Scientist: The target is an OB domain-containing protein from Acetobacteraceae: MRTAQTQADEKESGQIALFGGSEPEKIRLPAIADWPETERLTFEAEAIGFHISAHPLDMYAVALKRLGVVSSSRIEPRAQAGATRVKLAGTVSGKKERITRTGSRMMWLTLSDMEGSFEVTLFSEILTRVREQLVEGAALLVTADIKIESESLRITAIDLTPLMDAAAQAGASVRVWLDSTEPLAQIRTLLTQEGRGKGRVTLIPNTGLDRKLDIILPGGFNVSPRLTQAMKLLPGVAAVEDV

The starting binder is: MKEIYIKLAFIDKEKFKKKDKFIKLYDDNTLVIYIPDDEEEMEEYLDKAVEIIREYFKKSDGIILDFNGFTSAEDLKIATFIVEKFNDLNKEEE

This is the structural model for those sequences.
């Protein structure tokens, strides 16, 4: 919107993309809010980041990118290019279990993401470990072997974890607890040096009271272990919480 | 008491002139404060916004402050301005 030069360059693109993974729980608006079109466009830019998406994975967009997840539409091209192992993500939309003649269990798990669906084969050892996680609608991260056989894509699970757990470990967003305003200039310098990215940064100044002021920095930043460590060492930073 | 979500919406100067009020309430705990995207007027309306944020802060369990972005450098300057002004006003009240 406002820049020193032009709104169209880095800000608009980065702003929309950066809010794609936001989930501010406190900003759900009434169903019949008075929405002049111009104000709706401003809210939609921020709300698109947390908006009720057609797919539950929208809230994980930053984490999916940092985890190196391959979208469903890109699995086959990656296999054709010679990839043999990828990370996939989706919500459980179907499962079909079979018992082999030897009594072993196997399952074909259907997962969906924003671009389609795909089927993953789980053999008995993985299936036994993760069975309780395979609930309809559950969001999962799958590490899978991929192979094209006779022009048919085969996807076999090597590991499977809840996407929320994997996203938390990716460290995509941080909350910075401040004891004073002293570190703000240095934080600004560090964030500017690391550049734009998908990580959300929230500043939480110490107000001296029982209540908090959470300041969500707009857009996003390249939140790395280097950035996190540098902020933790600044005088006046009480803590840096990886979200 | 409850947490209050406040959005600072930086909007085009011409669109800002068409507003009847620079605050829009959505419910008891959600509002938008409009700030004109104009170098001469922005600081004035940011000062007004800080006053409003502080009044809501007194009456709430906390504030979640959010705003639409610009460049990362300008966003950080605005966030810094708000933190410093908010702390200054709180000191004067104590």
């Amino acid at each position: 919107m406002r820049t020193a030069q032009t709104q169209a360059d880095e800000k608009e693109s980065g702003q929309i993309a950066l809010f794609g993974g936001s989930e501010p729980e406190k900003i759900r608006l009434p169903a019949i809010a008075d929405w002049p079109e111009t104000e709706r466009l401003t809210f939609e830019a921020e709300a698109i980041g947390f908006h009720i998406s057609a797919h539950p994975l929208d809230m994980y967009a930053v984490a999916l990118k940092r985890l190196g997840v391959v979208s469903s539409s890109r699995i086959e091209p990656r296999a054709q290019a010679g990839a043999t192992r990828v990370k996939l993500a989706g919500t459980v939309s179907g499962k079909k279990e079979r018992i082999t003649r030897t009594g072993s269990r196997m399952m074909w798990l259907t997962l969906s993401d924003m671009e389609g669906s795909f089927e993953v084969t789980l053999f008995s050892e993985i299936l036994t470990r993760v069975r309780e996680q395979l609930v309809e609608g559950a969001a999962l991260l799958v590490t899978a072997d991929i192979k094209i056989e006779s022009e048919s894509l085969r996807i076999t699970a090597i590991d499977l974890t809840p996407l929320m757990d994997a996203a938390a470990q990716a460290g995509a967003s941080v909350r910075v607890w401040l004891d004073s305003t002293e570190p703000l200039a240095q934080i600004r310098t560090l964030l500017t040096q690391e550049g734009r990215g998908k990580g959300r940064v929230t500043l939480i100044p110490n107000t001296g009271l029982d209540r908090k002021l959470d300041i969500i920095l707009p857009g996003g930043f390249n939140v790395s272990p280097r950035l996190t460590q540098a902020m933790k060492l600044l005088p006046g930073v009480a803590a840096v919480e990886d979200v | 008491m409850k947490e209050i979500y406040i959005k600072l919406a930086f909007i085009d100067k011409e669109k800002f002139k068409k507003k009847d009020k620079f605050i829009k309430l959505y419910d008891d705990n959600t509002l938008v404060i409009y700030i004109p995207d104009d170098e001469e007027e922005m600081e004035e309306y940011l000062d007004k916004a800080v006053e409003i944020i502080r009044e809501y802060f007194k009456k709430s369990d906390g504030i979640i402050l959010d705003f639409n972005g610009f460049t990362s450098a300008e966003d950080l300057k605005i966030a810094t301005f708000i933190v410093e002004k908010f702390n200054d006003l709180n000191k004067e009240e104590e």

All structures and effects on binding here are computational predictions, not measurements.

The first mutant is T30W+G62W. Binder Thr30 grazes target Leu29, and Gly62 grazes target Arg211 and Lys212. Does it hold on more tightly?

Colleague: Seemingly not; its predicted grip loosens greatly, and no reliable pose emerges. Two bulky tryptophans may not fit, particularly where glycine leaves little room. The starting design remains the incumbent.

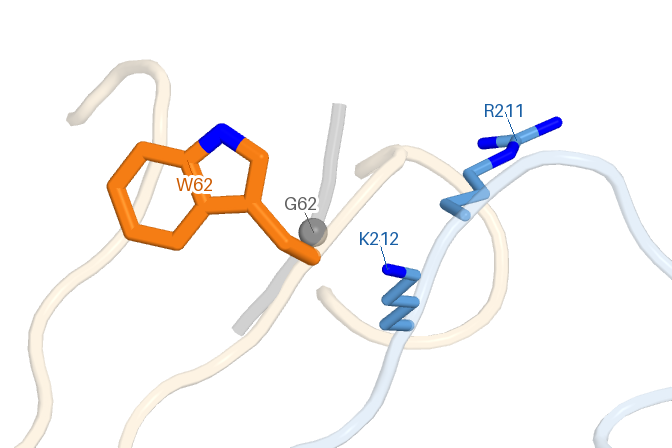
G62W beside target Arg211 and Lys212, with old side chains gray, new ones orange and target residues blue. Each close-up shows one of several predicted models, with close polar atoms joined by dashes; only those that persist from model to model count as bonds in the text.

Scientist: In D37Q+D61S+L65F, Asp37 has no lasting contact and Asp61 brushes target Arg211 and Lys212. Leu65 lies against target Ile215, its backbone pairing with Asp214 and Ile216. Is the interaction likely to be reinforced?

Colleague: No, likely badly undermined, with no trustworthy pose. Phenylalanine might crowd the paired strands, though the other edits could contribute. The incumbent stays.

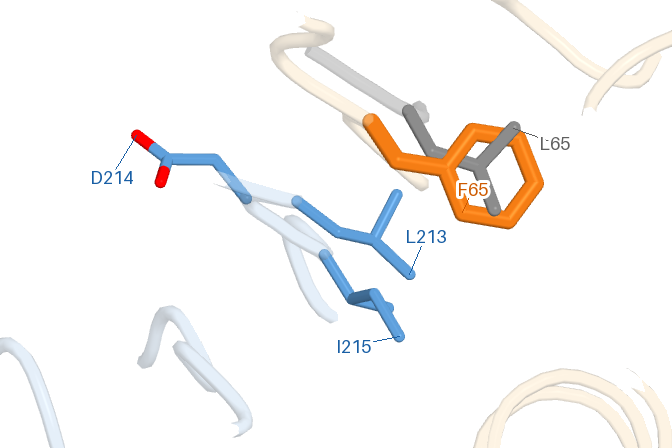
L65F with target Leu213, Asp214 and Ile215.

Scientist: What is the impact of K7N+E84K+F86M? Lys7 makes no steady contact, while helix residues Glu84 and Phe86 touch target Thr181 and Leu213, respectively.

Colleague: Predicted binding strength decreases, so it is dropped. The pose is uncertain, leaving the cause open; losing the aromatic ring against target Leu213 is one possibility.

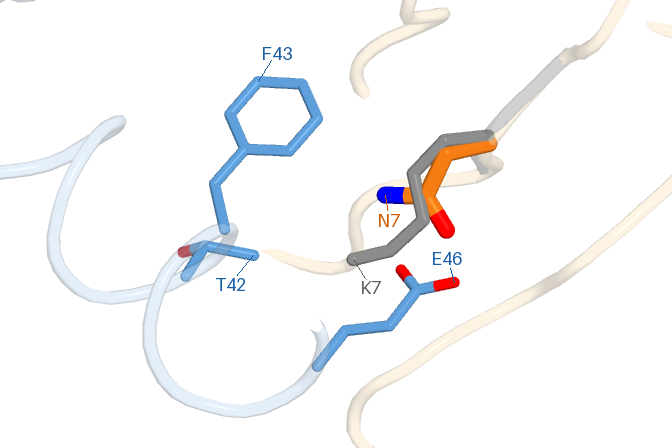
K7N with target Thr42, Phe43 and Glu46.

Scientist: Does K58L+T80D favour binding or disfavour it? Lys58 makes a backbone hydrogen bond to target Arg211. Helical Thr80 touches target Leu184 and hydrogen-bonds to Arg188.

Colleague: It is predicted to favour it, and becomes the incumbent. Leu58 keeps the backbone bond, while Asp80 forms a salt bridge with target Arg188. The pose shifts, bringing binder Phe57 against target Lys212 and Leu213. Adding an acid and removing a lysine plausibly both suit these basic patches.

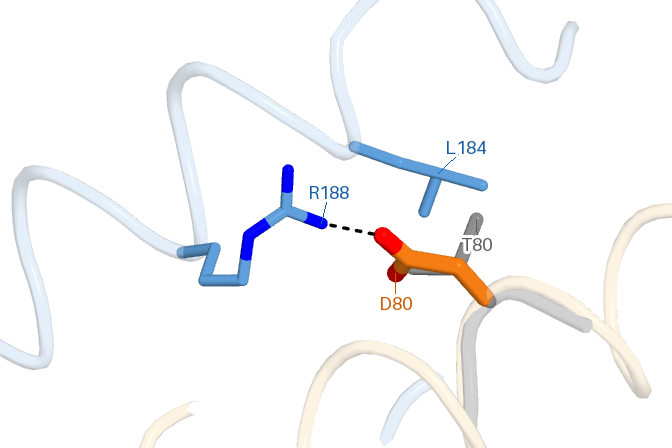
T80D with target Leu184 and Arg188.

Scientist: Does N87L+D88N strengthen, weaken or preserve binding? In the loop after that helix, Asn87 touches target Thr181, and Asp88 pairs its backbone with target Asn206.

Colleague: It strengthens it, by this estimate, and both edits are kept. Leu87 settles against target Asp179, Ser180 and Pro205, while Asn88 retains the pairing. Binder Leu89 and residue 90 gain contacts with target Thr207. Leucine's nonpolar bulk may help seat the loop.

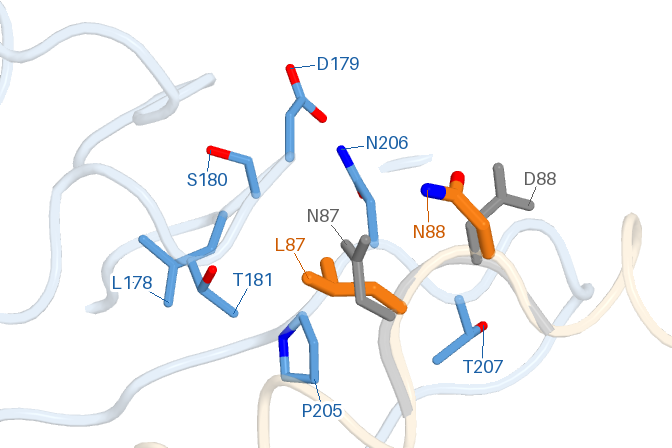
N87L+D88N amid target Leu178 to Thr181 and Pro205 to Thr207.

Scientist: Does L65I+A73E hold on more tightly? Leu65 sits in the paired strand against target Ile215, and helical Ala73 only skims target Arg188.

Colleague: Seemingly not; its predicted grip stays similar, so the incumbent stands. Ile65 keeps the pairing and adds target Leu213, but Glu73 hardly reaches Arg188. A nearby opposite charge does not guarantee a salt bridge.

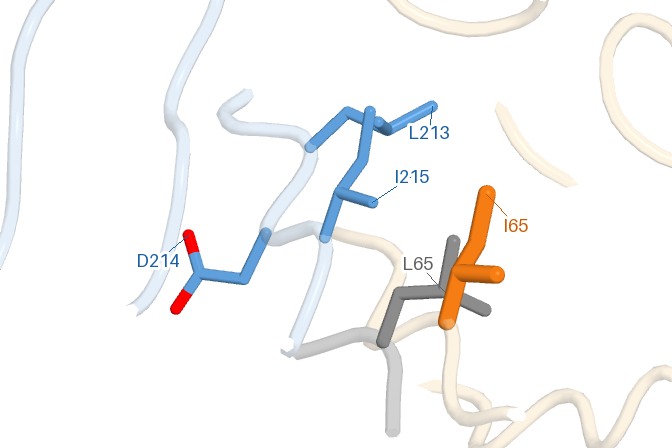
L65I with target Leu213, Asp214 and Ile215.

Scientist: Is A73E+V83I+N90D likely to reinforce the interaction? Ala73 still skims target Arg188, and Val83 rests on target Leu178, Leu184 and Leu203. Asn90 touches target Gly208 and pairs with Thr207.

Colleague: Yes, likely reinforced; this is the new incumbent. In a shifted pose, Glu73 now forms the salt bridge with target Arg188. Ile83 trades target Leu203 for Thr181, Pro205 and Ile215, and Asp90 keeps its predecessor's contacts. Binder Phe70 also gains target Ile187 and Arg188. Fuller hydrophobic packing and charge pairing may work together.

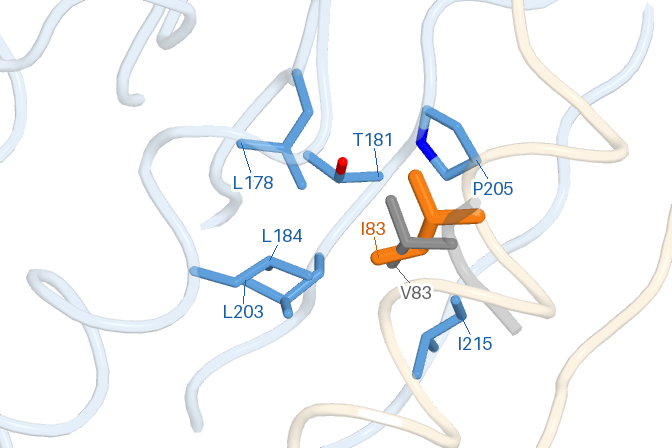
V83I among target Leu178, Thr181, Leu184, Leu203, Pro205 and Ile215.

Scientist: What does I64Y+E84L do to binding strength? Strand residue Ile64 leans on target Ile216, and Glu84 on target Thr181.

Colleague: Predicted strength decreases sharply, and the mutant is discarded. The binder docks differently, with Tyr64 against target Lys212 and Asp214, and Leu84 scarcely touching target Leu184. Losing the isoleucine-to-isoleucine packing may unsettle the strand.

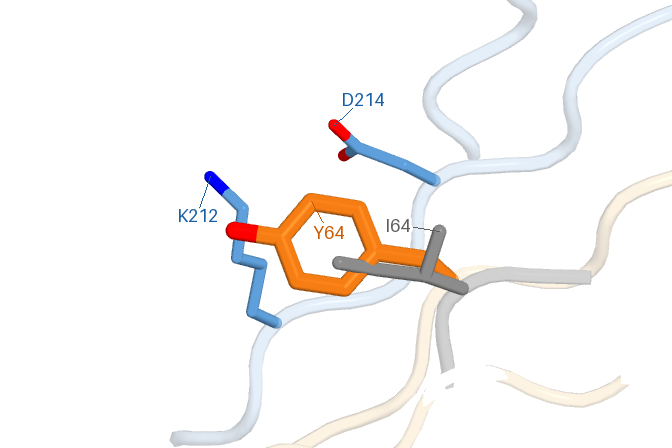
I64Y with target Lys212 and Asp214.

Scientist: Does E73A+I83V+L87G+D90N favour binding? It reverses the edits just adopted, at the Arg188 bridge, hydrophobic patch and Thr207 pairing on the target, and removes Leu87's side chain from beside target Pro205.

Colleague: It is predicted to disfavour it strongly, so the incumbent holds. The pose changes, the bridge disappears, Gly87 makes no steady contact and Asn90 nearly lets go. Glycine's flexibility and missing side chain probably compound the reversals.

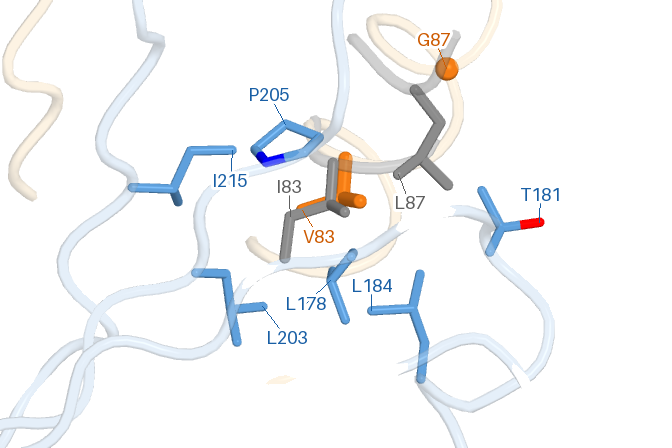
I83V+L87G with target Leu178, Thr181, Leu184, Leu203, Pro205 and Ile215.

Scientist: What is your estimate for F70W+T71Y+S72Y+I83A? Phe70 nestles among target residues including Leu184, Ile187 and Leu191. Thr71 and Ser72 make backbone hydrogen bonds to target Arg188, and Ile83 fills the hydrophobic patch.

Colleague: Binding weakens, by this estimate, and nothing is kept. In a different pose, Trp70 only brushes target Pro218, Tyr71 lies on target Arg196 and Pro218 to Phe221's loop, and Tyr72 loses contact. Ala83 hardly reaches its patch. The added rings apparently cannot replace the lost packing.

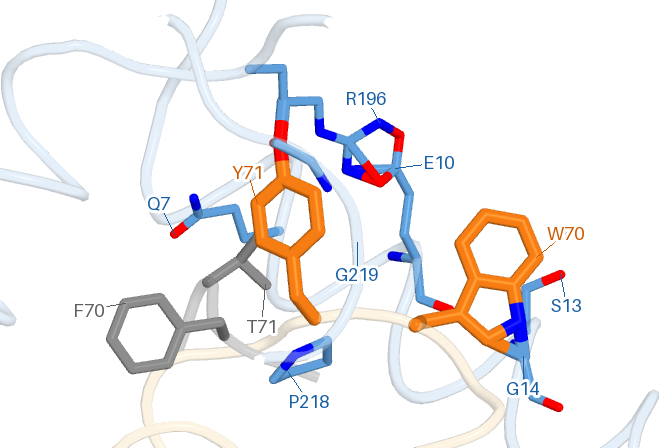
F70W+T71Y with target Gln7, Glu10, Ser13, Gly14, Arg196 and Pro218 to Gly220.

Scientist: Does L58K+T71N+D80T hold on more tightly? Leu58 now grazes target Leu209 and Arg211, Thr71 bonds to target Arg188, and Asp80 hydrogen-bonds to target Thr181.

Colleague: Seemingly not; its predicted grip loosens greatly, leaving the incumbent in place. The binder repositions: Lys58 makes a backbone bond to target Arg211, Asn71 switches to target Arg196, and Thr80 loses Thr181. Undoing the earlier charge changes may matter, but the edit at 71 confounds that reading.

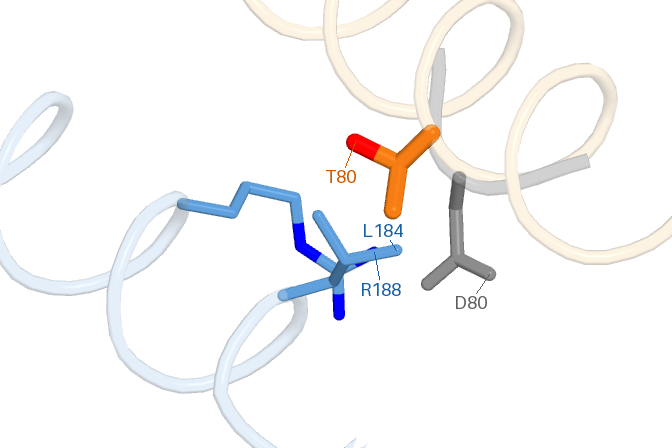
D80T with target Leu184 and Arg188.

Scientist: Is I63V+L87M likely to reinforce the interaction? Ile63 touches target Leu213 and pairs with Lys212 and Asp214. Leu87 sits against target Asp179, Ser180 and Pro205.

Colleague: No, likely severely undermined, and it is set aside. Val63 keeps the same contacts and Met87 even adds target Thr181 and Asn206, so local contacts don't explain it. The shift does pull binder Phe70 off target Ile187, Arg188 and Leu191, which may be the cost.

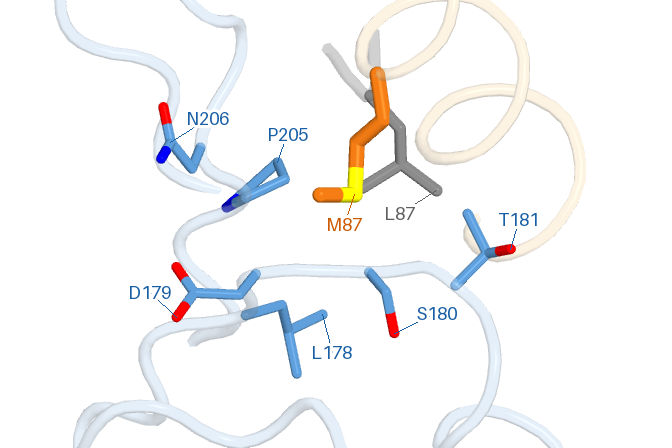
L87M with target Leu178 to Thr181, Pro205 and Asn206.

Scientist: What is the impact of F67W+D80L+L87N+L89F? Phe67 touches target Ile215 and pairs with Ile216. Asp80 bonds to target Thr181, Leu87 sits by target Pro205, and Leu89 meets target Thr207 and Leu209.

Colleague: Predicted binding strength decreases; the incumbent stays. Trp67 reaches target Pro218 but loses its backbone pairing, and Leu80 packs without the hydrogen bond. Asn87 and Phe89 largely disengage, suggesting the loop has lost its seat.

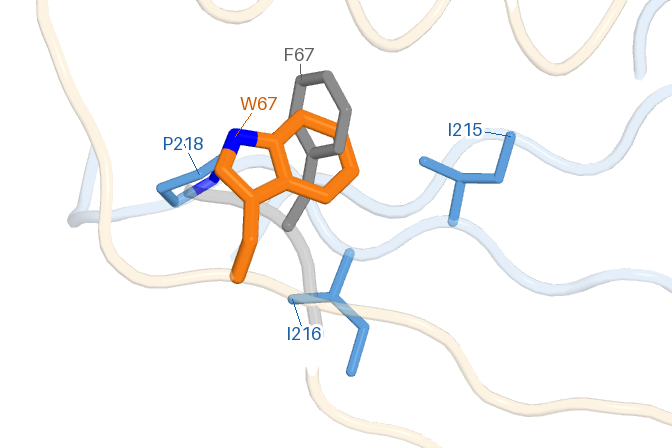
F67W with target Ile215, Ile216 and Pro218.

Scientist: Does Y45R+I63V+L65I+S72T favour binding or disfavour it? Tyr45 has no steady contact, Ile63 and Leu65 pair with target Lys212 to Ile216, and Ser72 bonds to target Arg188.

Colleague: It is predicted to favour it, and takes over as incumbent. Val63 and Ile65 preserve the pairing, Ile65 adds target Leu213, and Thr72 hydrogen-bonds to target Arg196. Arg45 makes no lasting contact. Beta-branched residues suit strands, but I63V and L65I each appeared earlier in mutants that did not improve, so no single edit earns the credit.

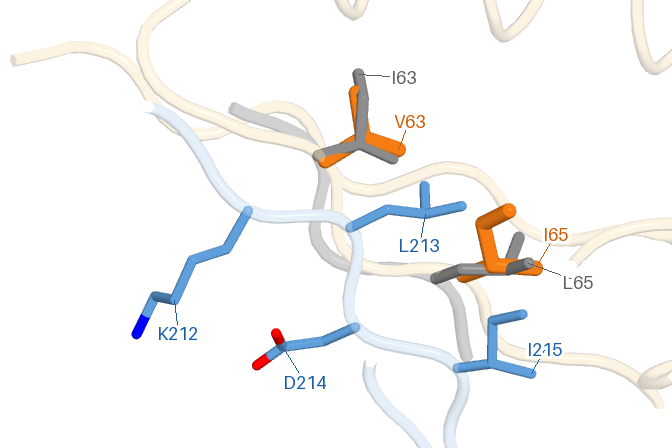
L65I+I63V along target Lys212 to Ile215.

Scientist: What is your estimate for R45I+I52M+V63W+L87N? Arg45 and Ile52 lack steady contacts, Val63 lies against target Leu213, and Leu87 against target Pro205.

Colleague: Binding weakens greatly, by this estimate, with no dependable pose, and it is rejected. Tryptophan may crowd the strand, while asparagine likely gives up leucine's packing.

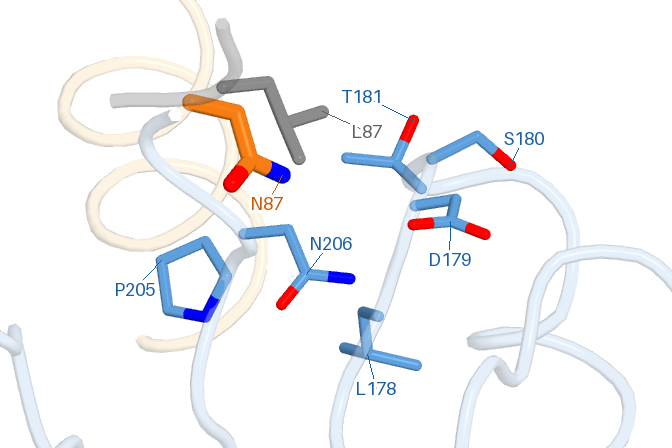
L87N with target Leu178 to Thr181, Pro205 and Asn206.

Scientist: Which design comes out best?

Colleague: The incumbent carrying Y45R+K58L+I63V+L65I+S72T+A73E+T80D+V83I+N87L+D88N+N90D. It is predicted to bind far better than the start, with a confidently modelled interface: MKEIYIKLAFIDKEKFKKKDKFIKLYDDNTLVIYIPDDEEEMEERLDKAVEIIREYFLKSDGVIIDFNGFTTEEDLKIADFIIEKFLNLDKEEE

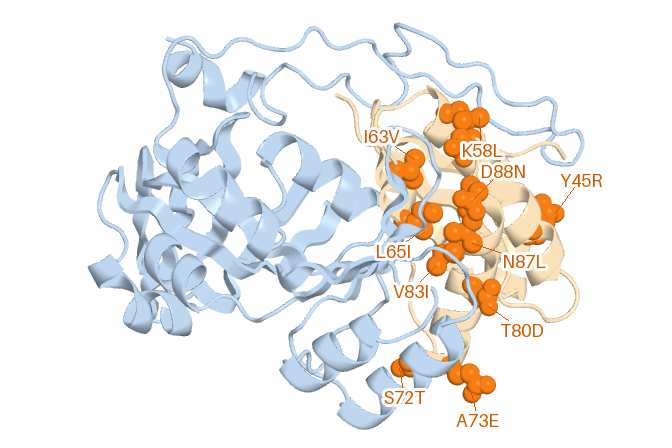
The final complex, with the target pale blue, the binder pale orange and changed side chains as orange spheres.

Scientist: What does this target want from a binder?

Colleague: The predictions favour a strand pairing with target Lys212 to Ile216, with valine or isoleucine at binder positions 63 to 65, and Phe57 and Phe86 packed against target Leu213. On the binder's helix, they favour isoleucine at 83 for the hydrophobic patch, glutamate at 73 for target Arg188, aspartate at 80 near target Thr181, and a small hydroxyl side chain at 72. The following loop does best with leucines at 87 and 89 and backbone bonds to target Asn206 and Thr207.

They argue against large aromatics at binder positions 62 to 65, shrinking residue 83, and replacing Leu87 with glycine, asparagine or methionine. Every edit came in combination, so these preferences remain inferences.